# Side-chain edits to a minibinder against a clostridial transglutaminase

A phenylalanine on a helix of the target, a transglutaminase from Clostridia, lay among the loops and strands that a 94-residue minibinder was modelled to cover. All structures here were computed, and every gain or loss in binding reflects a model's assessment of the interface rather than a measurement.

Target sequence: MSMRKFTKTMAAVLSLTMTLTMVTPVFAEGETNTTPAQTTEVVTPTPAPAQPPKNGLFVNEGKTYCYKNGKLVKNKYGYKVKKNYYRIDKKGVATLVSTAEGLAGARLDKCGGDLKKAFKWSSTKIKYWGSVGKPKKGQNQVEYYATYGFKNGKGDCYVMAATFCMMAKVKGLKNVKFVKGSVPQANGKNGAHAWCEIKFGKTRYVYDPNFAYSFRNNPKAHSGYKFKYGTKGTYRYNKEKTRISF

Starting binder: SEIGGLSEGEYNALLNHVKILYLATDDEELRKSLTKFYKFMAAVKAGTPAGRAIVAAYTRSDADKLVRLIREEFGDNESIREIISLIEKHHDGA

The two are predicted to dock like this:
Amino acid sequence: MSMRKFTKTMAAVLSLTMTLTMVTPVFAEGETNTTPAQTTEVVTPTPAPAQPPKNGLFVNEGKTYCYKNGKLVKNKYGYKVKKNYYRIDKKGVATLVSTAEGLAGARLDKCGGDLKKAFKWSSTKIKYWGSVGKPKKGQNQVEYYATYGFKNGKGDCYVMAATFCMMAKVKGLKNVKFVKGSVPQANGKNGAHAWCEIKFGKTRYVYDPNFAYSFRNNPKAHSGYKFKYGTKGTYRYNKEKTRISF
Amino acid sequence: SEIGGLSEGEYNALLNHVKILYLATDDEELRKSLTKFYKFMAAVKAGTPAGRAIVAAYTRSDADKLVRLIREEFGDNESIREIISLIEKHHDGA
């Protein structure tokens, strides 16, 4: 049994008494937040319909909406309300998402929903620092590295790749993989490396923001964006690799 | 603490840049120069007596050659200037 789902539901029920009281039955049966007697024929005097707040969440007919300065918020990949993030569709319906998805969505929104701008962010706005540790056993490693990168603006190739992977997934691309592998190094040994794959139709493309980090805005180098394995001017990636769904 | 004039973050970033440059070029002279600089970096970090000999053997001529080859291969732009700045800082601080 998922304690997270029940916990979130219970917390939402306790948040606003006046607005939740307004969450009335709109179809056939009585008020939602009290236990009205079941009746098909009696319409008790209905309180005045609750109005959307100037700012914040509003539940109407079982759907969640968000208002900002009196206006319905629409078309957001990651919209923050207090401590939570929501994906908001074109009709304004808000769906709670994970912190990692919300952070990625918020950044993607700042990128205008554009995948190439998201890639540029992952490769130029995350400072190379080094290892940020490892996720705990069972923890979603892509969410771990991506959350670190969005919050701290620094890390390593794992962080850069994970932030891009998460933004690509949040954009709605279906075949996004976080890839862990290795590359040959100047010392004759293999070095651990991470990147992104996105499959379009039958073609698998590489996106390597750590590669792009060294060559950002460099017309004499490969961009590291959307290339096939073996493309001149890119890494010679070792064959052994792990493709991680997240 | 510093590693040859670099913070830990700068040292790790430079090491990452050396990896990327090595993999992105087919120029064997540049690869050899990058390998030599990698060994210099490792020797500076290790701080052993044997490492000090490697550090002492890495000359200004070696650093100038590396910088020249990087510019020839990848150009003179903001990202390359940042890498070169780290190379110079590391050599001067070692």

That residue, the target's Phe215, met binder helices 1, 4 and 5. Helix 1 also reached target Tyr128 and Val183, while helix 2 lay against the loop carrying target Ala186 and Asn187.

## Step 1. H90L

H90L left predicted binding essentially unchanged and was not kept. Neither histidine nor leucine at this helix 5 position made steady contact with the target.

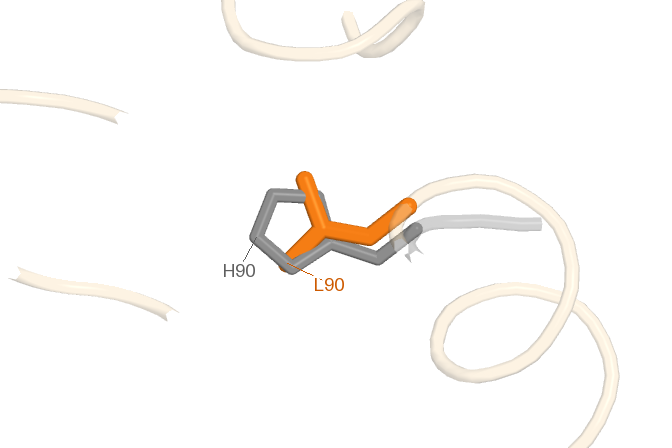
H90L, with no target residue near enough to draw; close-ups show old side chains in gray, new ones in orange and target residues in blue. Dashes in these pictures mark polar contacts in a single prediction; the text goes by what most predictions agree on, which may be fewer bonds.

## Step 2. L23V

L23V was predicted to bind better and became the running best. In helix 1, Leu23 had rested against target Val183, Pro184 and Tyr235. Valine retained only Tyr235, and binder Lys19 lost its contact with Val183. A shorter side chain may have fitted more easily, but the contacts alone did not explain the gain.

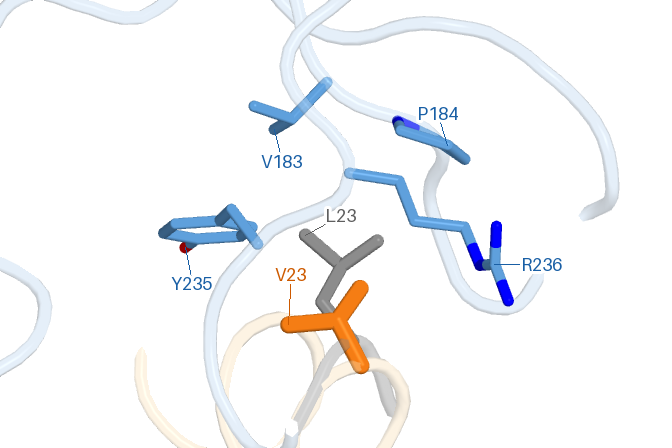
L23V beside target Val183, Pro184, Tyr235 and Arg236.

## Step 3. N16L/H17S/K19G/N77D

N16L/H17S/K19G/N77D was predicted to bind far worse and was discarded. The model could not place it reliably. Binder Asn16, His17 and Asn77 had hydrogen-bonded to target Asn210, Ser214 and Asn218, respectively, and Lys19 had touched Gln185. Disturbing these polar pairings together was plausibly costly, though no single edit could be blamed.

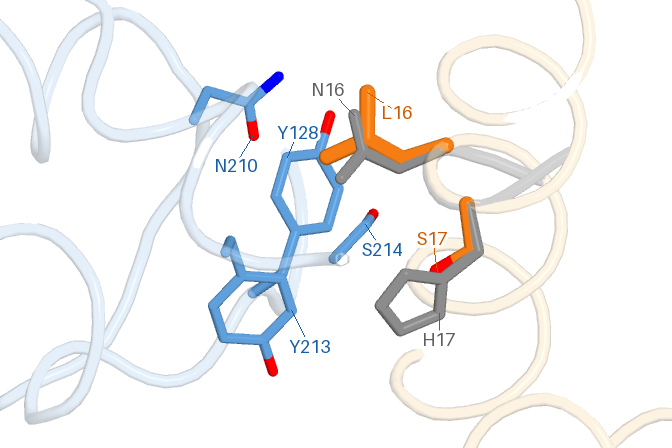
N16L and H17S, overlaid on the earlier pose, with target Tyr128, Asn210, Tyr213 and Ser214.

## Step 4. E2L/A13E/I20M/D26E

With E2L/A13E/I20M/D26E, the binder was predicted to bind better, and this variant became the running best. In helix 1, Ala13 had simply touched target Tyr128. Glutamate kept that contact and added a salt bridge to Lys127, plus packing and a hydrogen bond with Tyr213. Ile20 had lain against target Asn210, Phe211, Ser214, Phe215 and Tyr235; the more flexible methionine met His193, Phe211 and Ser214.

Binder Lys19 left target Gln185, regained Val183 and hydrogen-bonded to His193 and the Ala192 backbone, while Val23 lost Tyr235 and Ile83 lost Ser214. Loop positions 2 and 26 made little or no contact. The new polar bonds offered a likely explanation, but no edit was tested alone.

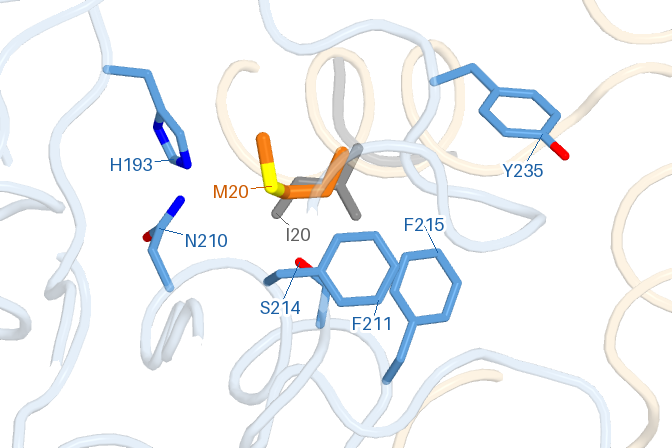
I20M among target His193, Asn210, Phe211, Ser214, Phe215 and Tyr235.

## Step 5. F74L

F74L was predicted to bind about equally well, so the running best stood. Like phenylalanine, leucine in helix 4 packed against target Phe215 and Ala221 and hydrogen-bonded through its backbone to Asn218. An aromatic ring appeared unnecessary here.

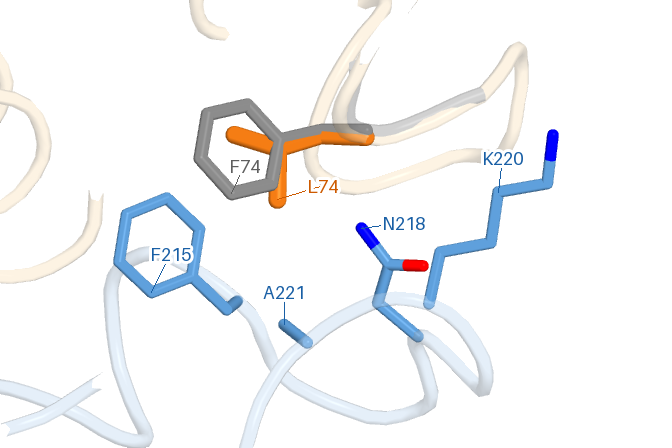
F74L with target Phe215, Asn218, Lys220 and Ala221.

## Step 6. R31G

R31G made no appreciable difference to predicted binding and was set aside. Arg31 in helix 2 had placed a positive charge near target Arg236, whereas glycine made no lasting contact. Either the repulsion was weak or glycine's flexibility offset its removal.

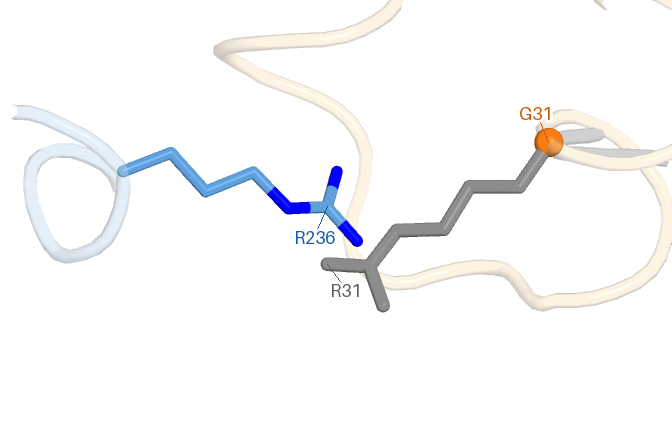
R31G near target Arg236.

## Step 7. E13Q/K19F/E26T/Y38S

E13Q/K19F/E26T/Y38S was predicted to bind worse and was dropped. Gln13 packed against target Tyr128 and bonded to its backbone, but lost Lys127 and Tyr213. Phe19 touched target Val183, Gln185 and Gly191 without lysine's hydrogen bonds. In helix 2, Ser38 only grazed target Ala186 and Asn187, where tyrosine had packed and formed a hydrogen bond. Thr26 gained packing against Tyr235, which apparently did not offset the combined losses.

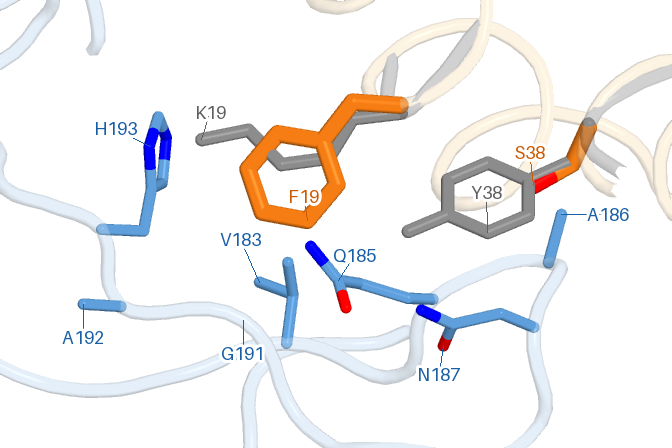
K19F and Y38S with target Val183, Gln185, Ala186, Asn187, Gly191, Ala192 and His193.

## Step 8. E13S/N16D/E26Q/N77H

For E13S/N16D/E26Q/N77H, predicted binding was far worse, and the running best remained. No dependable binding arrangement emerged. Serine lacked the charge and reach that Glu13 had used to pair with target Lys127, and the asparagines bonded to target Asn210 and Asn218 were both replaced. Glu26 had only brushed Tyr235, making its edit a less likely cause.

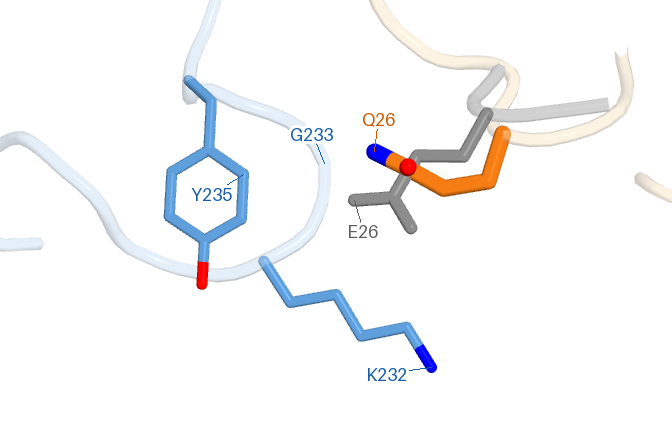
E26Q, overlaid on the earlier pose, near target Lys232, Gly233 and Tyr235.

## Step 9. A24G

Predicted binding held roughly steady with A24G, which was not adopted. Ala24 in helix 1 had nestled against target Phe211 and Phe215. Glycine only skimmed Phe211 and Gly233, while binder Met20 picked up Asn210. The methyl group seemed dispensable.

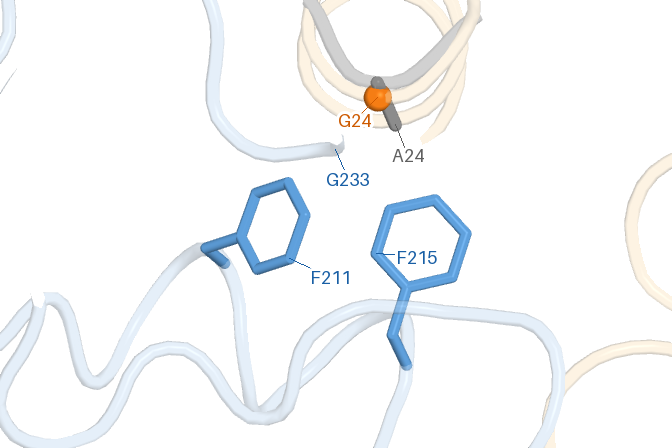
A24G beside target Phe211, Phe215 and Gly233.

## Step 10. K19L/Y22R/I80V/E82A

K19L/Y22R/I80V/E82A was predicted to bind far worse and was rejected. Its placement on the target was uncertain. The edits removed Lys19's hydrogen-bonding amine, the Tyr22 ring that had covered target Pro184, Gln185 and Ala186, and Glu82's salt bridge to target Arg216. Ile80 in helix 5 had been marginal to the interface. The individual costs could not be separated.

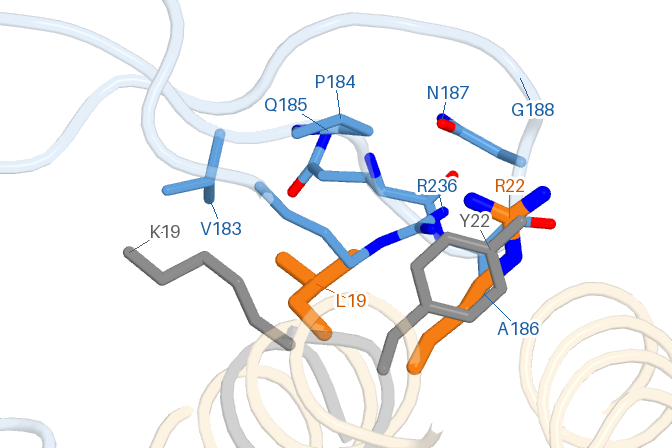
K19L and Y22R, overlaid on the earlier pose, with target Val183 through Gly188 and Arg236.

## Step 11. M20Q/L34A/E73H/S79D

The variant M20Q/L34A/E73H/S79D, predicted to bind far worse, was not retained. It had no trustworthy modelled position. Glutamine put a polar amide where Met20 had met target His193 and Phe211, and aspartate replaced the Ser79 hydroxyl that had probably supplied the bond to the target's Ser214 backbone. Either could have hurt. Leu34 and Glu73 had scarcely reached the target, although shortening Leu34 might have loosened the binder's own fold.

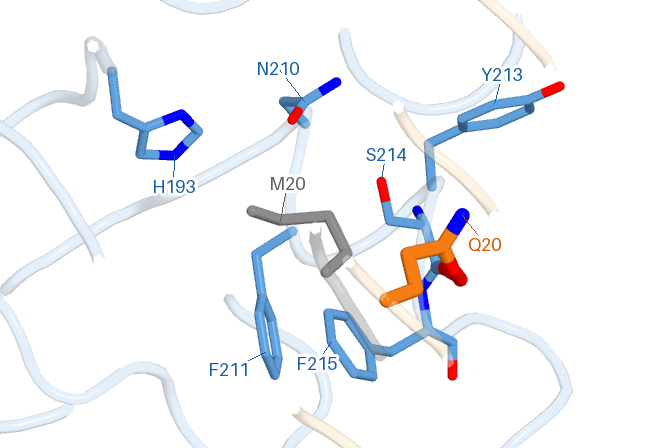
M20Q among target His193, Asn210, Phe211, Tyr213, Ser214 and Phe215.

## Step 12. N16D/Y22F/V23A/E82T

N16D/Y22F/V23A/E82T was predicted to bind far worse, leaving the running best in place. Locally, much survived: Asp16 hydrogen-bonded to target Tyr128 and Asn210, and Phe22 kept most of tyrosine's contacts. Ala23 held Val183, traded Phe211 for Tyr235 and made backbone bonds with Arg236.

Thr82, however, could not form the salt bridge to target Arg216. The bridge from binder Glu13 to Lys127 also disappeared, as did the hydrogen bonds from His17 to Ser214 and Lys19 to His193. These scattered polar losses may have outweighed the new contacts.

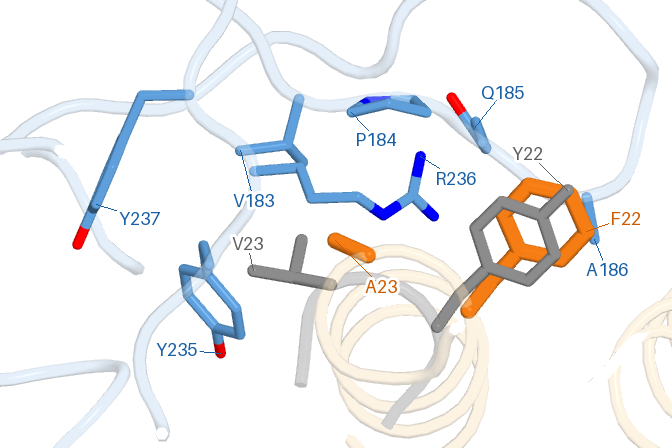
V23A and Y22F with target Val183 through Ala186 and Tyr235 through Tyr237.

## Step 13. V18L/K19E/E26N/Y38R

A far worse binding prediction followed V18L/K19E/E26N/Y38R, and the variant was abandoned. The model found no convincing way to seat it. Glutamate could not donate a hydrogen bond to the target's Ala192 backbone as Lys19 had, and arginine replaced the Tyr38 ring lying against target Ala186 and Asn187. These were likelier causes than the edits at Val18 and Glu26, which had hardly contacted the target.

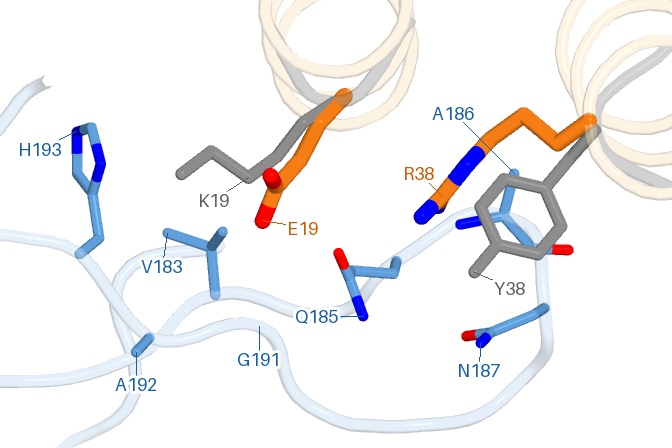
K19E and Y38R, overlaid on the earlier pose, with target Val183, Gln185, Ala186, Asn187, Ala192 and His193.

## Step 14. Y22R

Y22R alone was predicted to bind far worse and was not carried forward. Tyrosine in helix 1 had packed against target Pro184, Gln185, Ala186 and Arg236, and bonded through its backbone to Arg236. Arginine kept only Ala186, and binder Lys19 lost Val183, Ala192 and His193. Losing the flat ring and adding positive charge near Arg236 probably unsettled this region. This edit could by itself have accounted for step 10.

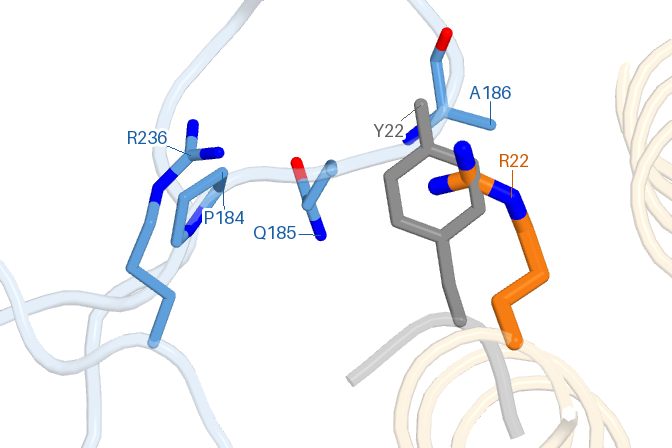
Y22R beside target Pro184, Gln185, Ala186 and Arg236.

## Step 15. A24L

With A24L the binder was predicted to bind far worse, and the edit was discarded. Leucine touched target Lys220 instead of Phe211 and Phe215, and farther along helix 1, Glu13 lost target Lys127, Tyr128 and Tyr213. Since glycine had been tolerated, the likely problem was bulk that pushed the helix out of position.

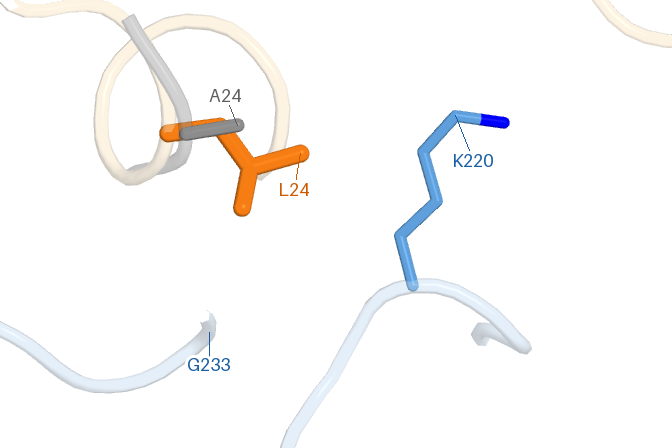
A24L, with the old binder overlaid on the new pose, near target Lys220 and Gly233.

## Step 16. F74D

F74D was predicted to bind far worse and was not kept. Aspartate held none of phenylalanine's contacts with target Phe215, Ala221 or Asn218. Binder Glu13 also lost Lys127 and Tyr128, and His17 lost Tyr213. Given that leucine had served equally well, this patch appeared to need a hydrophobic partner and to suit a short, charged one poorly.

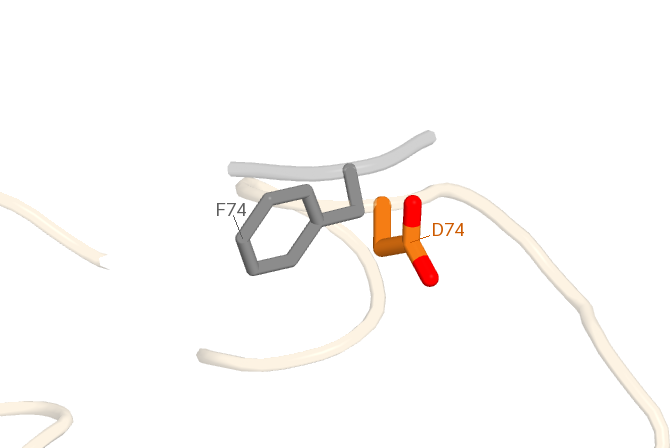
F74D, with the old binder overlaid on the new pose and no target residue near enough to draw.

## The final design and what the target favored

The best design overall came from step 4 and carried E2L/A13E/I20M/L23V/D26E. It was predicted to bind far better than the starting binder, with a confidently modelled interface.

Final binder: SLIGGLSEGEYNELLNHVKMLYVATEDEELRKSLTKFYKFMAAVKAGTPAGRAIVAAYTRSDADKLVRLIREEFGDNESIREIISLIEKHHDGA

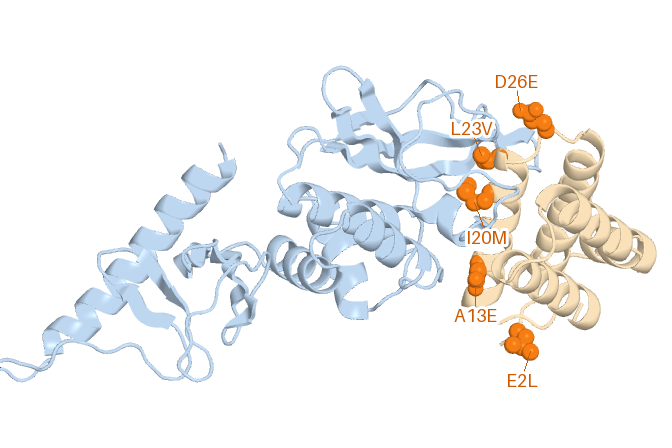
The final complex, with the target in pale blue, the binder in pale orange and side chains that differ from the start as orange spheres.

The predictions favored a close-fitting hydrophobic center around target Phe211 and Phe215, contacted mainly by binder helix 1. Single edits supported valine over leucine at binder position 23, alanine or glycine at 24, phenylalanine or leucine at 74, and tyrosine over arginine at 22. Methionine at 20 was supported only in combination.

Around that center, the favored design paired Glu13 with target Lys127, Glu82 with Arg216, and Lys19 with Ala192 and His193. Binder Asn16, His17, Tyr38, Asn77 and Ser79 supplied further hydrogen bonds. These positions were edited only in groups, so their individual importance remained uncertain, while the edits at 31 and 90 mattered little. The predictions argued against bulk at 24, arginine at 22, aspartate at 74 and removing several polar contacts at once.